Q: What is the target, and where does the binder sit?

A: It is a Roadblock/LAMTOR2 domain-containing protein from Acidobacteriota. The site is an exposed strand edge flanked by helices, and a 66-residue minibinder lays its own strand alongside it. Every structure and binding effect here is computed, not measured.

Q: The target sequence is: MNFGELVKPVTACPGLLALAIADREGIAVESWGPEAAEAEEVVAEYTGFLRELTTANRELKLGDLHQVVIAGSQRTIVVTFITSDYYLFAVVDKDGNLGKTRFQSRVAAWRLRPEFT

The starting binder, our first parent sequence, is: MSEEEEYELYEKQDKELKKSGTVSLYFDKSHVLSEDVVEHLRKIIKKFGIKKLLLQFPDGNYLIIS

Modelled complex:
Amino acid sequence: MNFGELVKPVTACPGLLALAIADREGIAVESWGPEAAEAEEVVAEYTGFLRELTTANRELKLGDLHQVVIAGSQRTIVVTFITSDYYLFAVVDKDGNLGKTRFQSRVAAWRLRPEFT
Amino acid sequence: MSEEEEYELYEKQDKELKKSGTVSLYFDKSHVLSEDVVEHLRKIIKKFGIKKLLLQFPDGNYLIIS
Repeated sequence: MNFGELVKPVTACPGLLALAIADREGIAVESWGPEAAEAEEVVAEYTGFLRELTTANRELKLGDLHQVVIAGSQRTIVVTFITSDYYLFAVVDKDGNLGKTRFQSRVAAWRLRPEFT
Repeated sequence: MSEEEEYELYEKQDKELKKSGTVSLYFDKSHVLSEDVVEHLRKIIKKFGIKKLLLQFPDGNYLIIS
């Protein structure tokens, strides 16, 4: 299976620094981009927060949360849920195209979903 | 809607919300949140040191929890 082809529209977005597919435990399945090696550390850093959000989403019956954006001063992190157990983690430079990255991540997550359940 | 029109919509939503450097949650449906739900979310943002949580809905409405 070539996940790279399915996520290519995301990795092609202006300012995309890294992209990773990861599970709920923060383990990267695959990663791309010039800072891909750092992406695994960033995924691990946010795993606890994302786990709390997904637990709360289920308990609060919000059910349709599909994307989380964490804005920083130098970069923005876009988390897009593929399934309940896997997500797409994008790191975008402060001068990158956040809107395009968000949109393409949503499309990519939809295309990836059959491959992860 | 064309690909360009859709990503411009996403940029418009994001630009308005990025002013404060917050965490934004995007939902596929609009919700009316009970006070209990809002209170629960406040506890989470305090636990993780987040200043603001923005709940973004597809109809253009949003909620701010701080």

What does Tyr7Ser do in the binder's first helix?

A: Tyr7 rests against target Lys100 and Phe103. Predicted binding is about unchanged. Serine only grazes these residues and Gly99, so the ring seems dispensable.

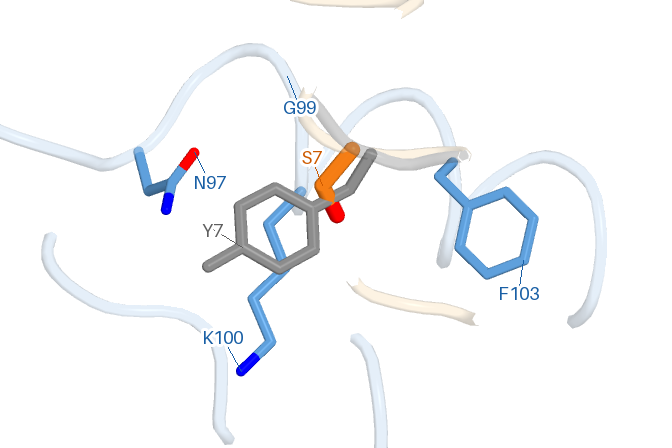
Tyr7Ser, with the old side chain gray, the new one orange, and target Gly99, Lys100 and Phe103 blue. Each close-up shows one of several predicted models, with close polar atoms joined by dashes; the text follows the consensus of the predictions, so the two can differ.

Q: And Asp28Glu, in the loop after the binder's strand?

A: Asp28 hydrogen-bonds to target Asp64 and His66 and forms a salt bridge with Arg106. The predicted effect is neutral. Glutamate loses the His66 bond but keeps the salt bridge, which may matter more.

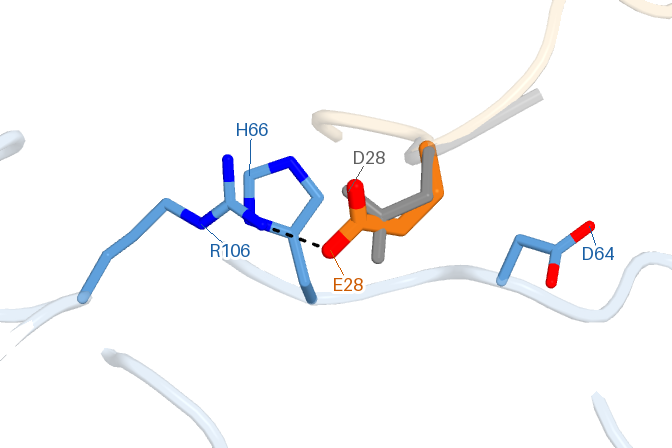
Asp28Glu beside target Asp64, His66 and Arg106.

Q: What about Asp14Met with Phe48Ser, one in each helix?

A: Asp14 touches target Leu98 and pairs with Arg102, while Phe48 covers target Gly48, Phe49 and Glu52. This mutant is a poorer predicted binder. Methionine finds no stable contact, and serine retains only Phe49. Either loss could be responsible.

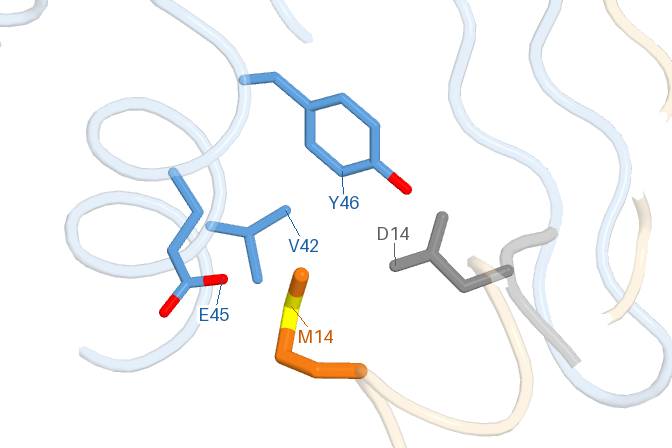
Asp14Met, with the old binder overlaid on the new pose, and target Val42, Glu45 and Tyr46.

Q: Does Glu6Asp matter?

A: Glu6, in the first helix, leans on target Phe103. Predicted binding stays level. Aspartate keeps both charge and contact, so the extra length appears unnecessary.

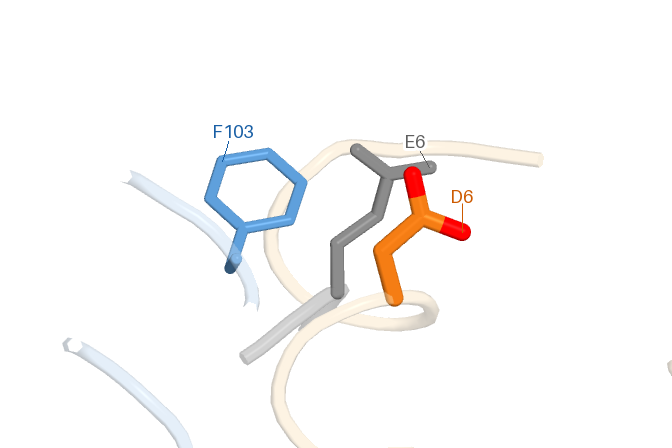
Glu6Asp beside target Phe103.

Q: How does Val23Trp fare, in the strand?

A: Val23 nestles against target Phe49 and Ile70. Little change is predicted. Tryptophan also reaches target Tyr46, but hydrogen bonds to target Ala71 and His66 disappear elsewhere, perhaps offsetting the added packing.

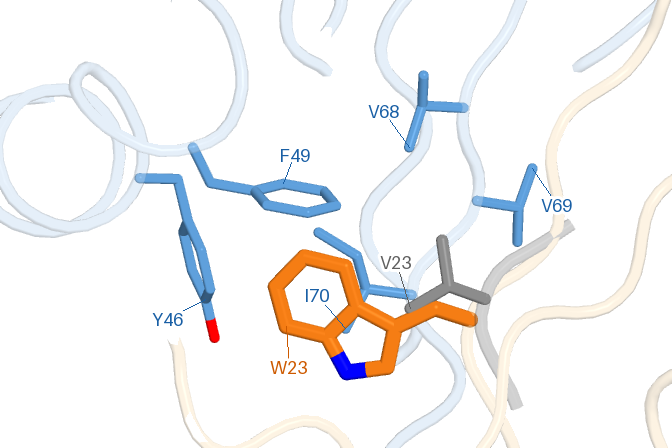
Val23Trp among target Tyr46, Phe49 and Ile70.

Q: And Tyr26Phe, further along?

A: Tyr26 makes backbone hydrogen bonds with target His66 and Gln67 and lies against Val69 and Arg102. The substitution is predicted to strengthen binding and joins the parent sequence. Phenylalanine keeps those contacts, and binder Phe27 now touches target Gly63. The hydroxyl may have been costly to bury, though the contacts give no clear explanation.

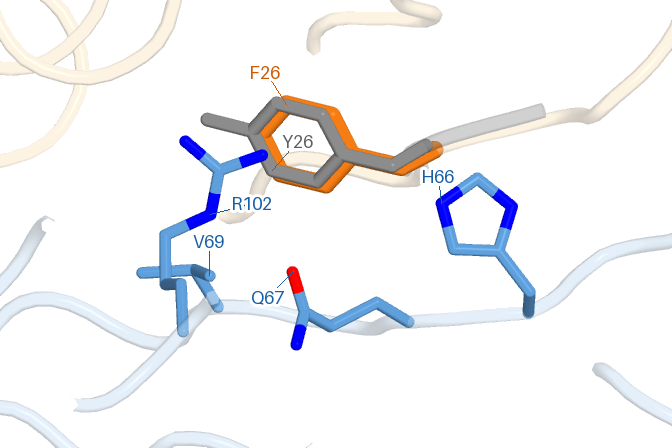
Tyr26Phe with target His66, Gln67, Val69 and Arg102.

Q: What does Ile44Lys do in the second helix?

A: Ile44 contacts target Phe49 and Glu52. The mutant is a comparable predicted binder. Lysine trades that packing for a salt bridge to Glu52, while binder Asp14 loses its bridge to target Arg102, so the changes may cancel.

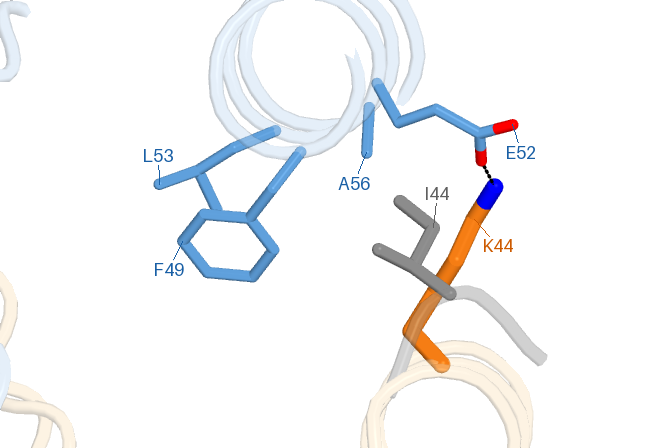
Ile44Lys near target Phe49 and Glu52.

Q: What about Gly21Gln with Asp28Leu?

A: Gly21, in the strand, bonds to the backbone of target Ala71, and Asp28 engages target Asp64, His66 and Arg106. The predicted effect is negative. Glutamine hardly reaches Ala71, and leucine forfeits the His66 hydrogen bond and Arg106 salt bridge. Both ends of the strand may loosen, but the substitutions' effects cannot be separated.

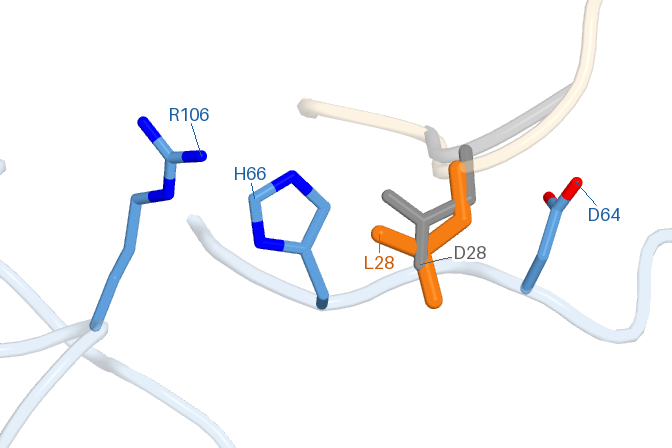
Asp28Leu beside target Asp64, His66 and Arg106.

Q: And His40Val, in the second helix?

A: His40 sits against target Leu60. Predicted binding holds steady. Valine also reaches Leu60, suggesting that this contact needs no ring.

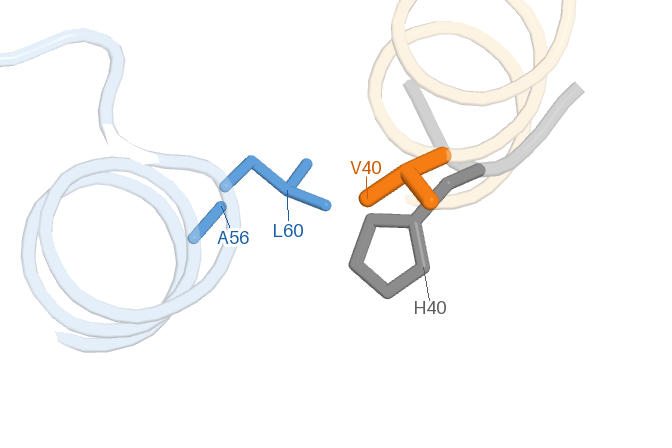
His40Val near target Ala56 and Leu60.

Q: How do Tyr7Ile and Lys47Asn fare together?

A: In the parent sequence, Tyr7 touches target Phe103 and hydrogen-bonds to Gln104, while Lys47, in the second helix, pairs with target Glu52. The predicted effect is neutral. Isoleucine keeps only Phe103 and asparagine has no lasting partner, so neither polar interaction looks essential.

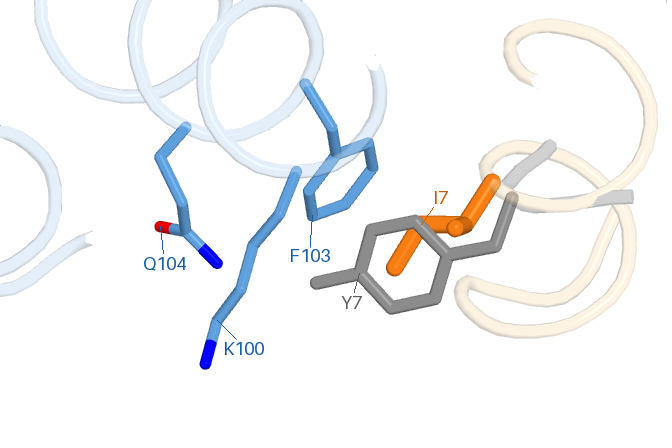
Tyr7Ile with target Lys100, Phe103 and Gln104.

Q: What happens with His31Phe?

A: His31, in a loop, hydrogen-bonds to the backbone of target Lys61 and touches Leu62 and Gly63. This mutant is a better predicted binder and becomes the parent sequence. Phenylalanine contacts only Leu62. A nonpolar ring probably suits that leucine, and an exposed hydrogen bond may be worth little when water competes for it.

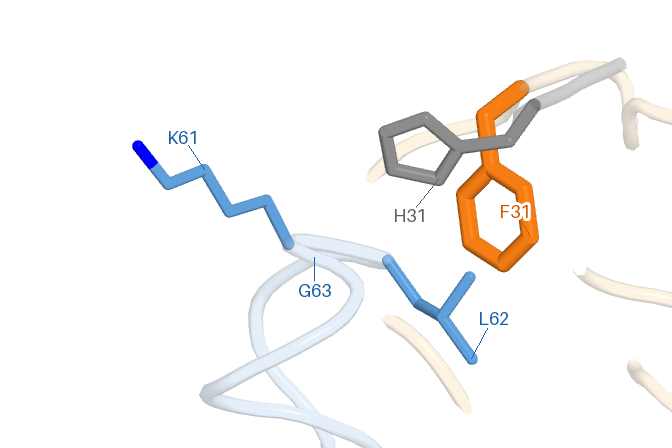
His31Phe beside target Lys61, Leu62 and Gly63.

Q: And His40Met?

A: His40 still meets target Leu60. Predicted binding is much the same. Methionine preserves the contact, again suggesting a tolerant position.

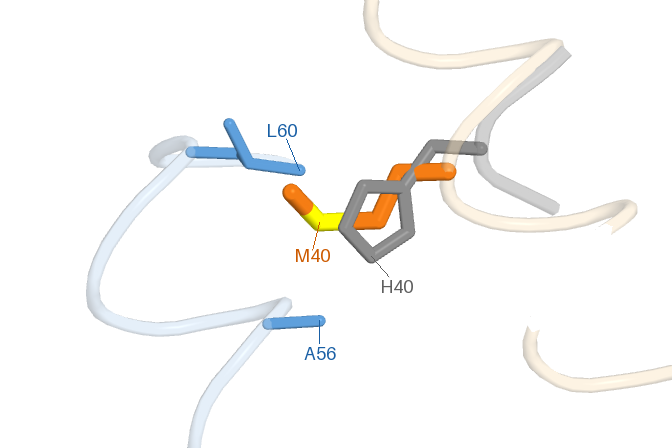
His40Met near target Ala56 and Leu60.

Q: What about Asp14Ala with Phe48Gln?

A: Asp14 touches target Leu98 and now bonds to the Gly99 backbone, while Phe48 lies on target Phe49 and Glu52. The pair is predicted to weaken binding. Alanine keeps only Leu98, and glutamine touches Phe49 and hydrogen-bonds to Glu52. The lost Gly99 bond, the lost ring or both could explain it.

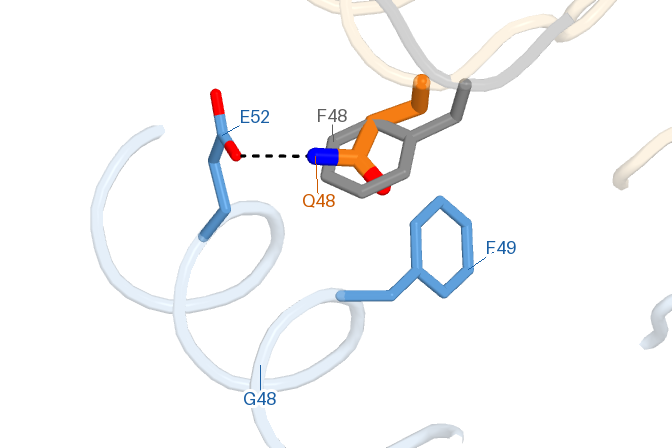
Phe48Gln with target Gly48, Phe49 and Glu52.

Q: And His40Tyr with Phe48Tyr?

A: His40 contacts target Leu60, and Phe48 target Phe49 and Glu52. No clear change is predicted. Tyr40 adds target Ala56, while Tyr48 stays on Phe49 and hydrogen-bonds to Glu52. Keeping an aromatic ring at binder position 48 may preserve the packing.

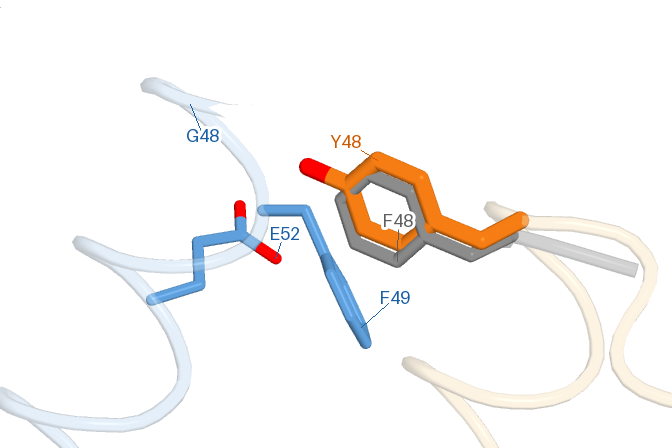
Phe48Tyr with target Gly48, Phe49 and Glu52.

Q: What do Tyr10Ala and Ser20Pro do together?

A: Tyr10, in the first helix, lies across target Gly99, Arg102 and Phe103. Ser20, just before the strand, hydrogen-bonds to the backbone of target Ser73. The predicted effect is positive, and both enter the parent sequence. Alanine has no persistent contact, while proline fits against target Gly72 and Ser73. Proline may stiffen the turn into the strand, but neither substitution can be credited alone.

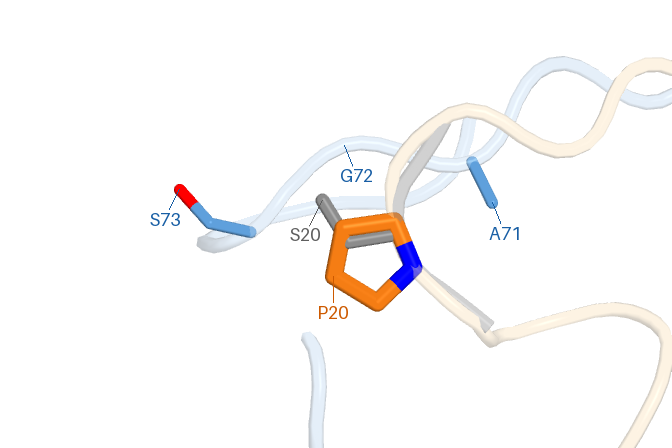
Ser20Pro beside target Ala71, Gly72 and Ser73.

Q: How about Phe31Lys with His40Tyr?

A: Phe31 rests on target Leu62, and His40 on target Leu60. The mutant is a poorer predicted binder. Lysine touches Leu62 and bonds to the target Lys61 backbone, while tyrosine adds Ala56. Since His40Tyr appeared in a neutral pair, the charge beside Leu62 is the likelier cause, though it is not isolated.

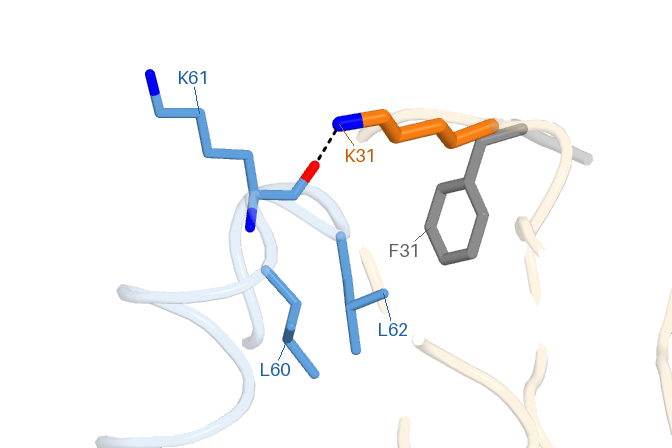
Phe31Lys near target Leu60, Lys61 and Leu62.

Q: And Phe31Tyr alone?

A: Phe31 has target Leu62 as its only partner. This substitution is predicted to weaken binding. Tyrosine touches the same leucine, so contacts do not explain the difference. Its hydroxyl may be unwelcome on a nonpolar patch.

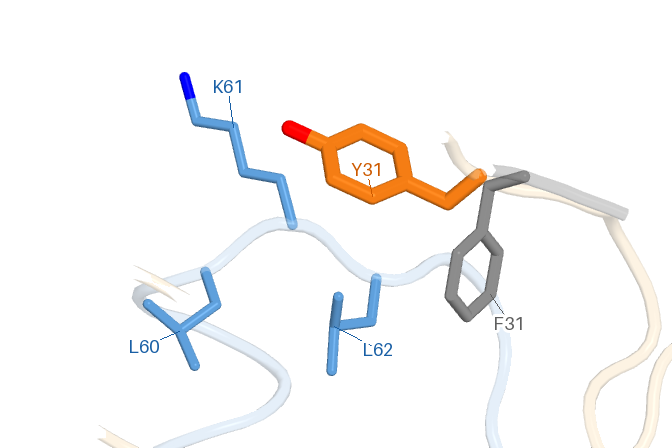
Phe31Tyr near target Leu60, Lys61 and Leu62.

Q: Which design comes out best overall?

A: The one carrying Tyr10Ala, Ser20Pro, Tyr26Phe and His31Phe. It is a far better predicted binder than the start, with a confidently modelled interface.

Its sequence is: MSEEEEYELAEKQDKELKKPGTVSLFFDKSFVLSEDVVEHLRKIIKKFGIKKLLLQFPDGNYLIIS

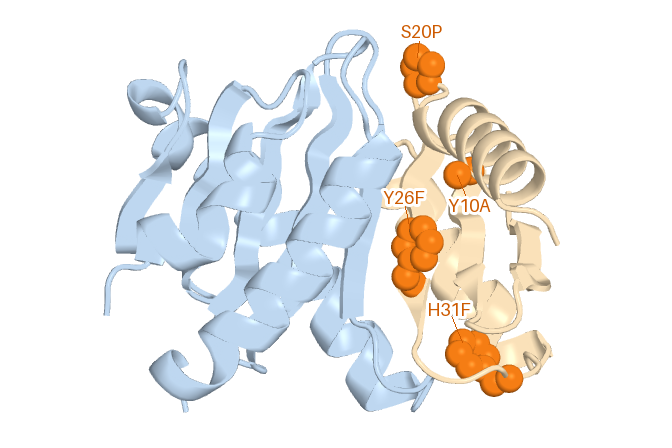
The final complex, with the target pale blue, the binder pale orange and side chains that differ from the start as orange spheres.

Q: What does this target want from a binder?

A: The predictions favor backbone pairing of binder residues 21 to 28 with the target stretch from Asp64 to Ala71. Nonpolar side chains support it: binder Val23, Leu25 and Phe27 cover target Phe49, Ile70, Leu53, Leu65 and Leu62. Phenylalanine is preferred to tyrosine at binder position 26, and to histidine or tyrosine at 31. Proline at 20 and alanine at 10 are favored as a pair.

Less certainly, they favor an acid at binder position 28 facing target Arg106, an aromatic ring at 48 against target Phe49, and keeping binder Asp14 and Gly21. Binder positions 6, 7, 40, 44 and 47 tolerate the substitutions tried. The things to avoid are polar groups at 31, losing Asp14 together with the ring at 48, and losing Gly21 together with the acid at 28.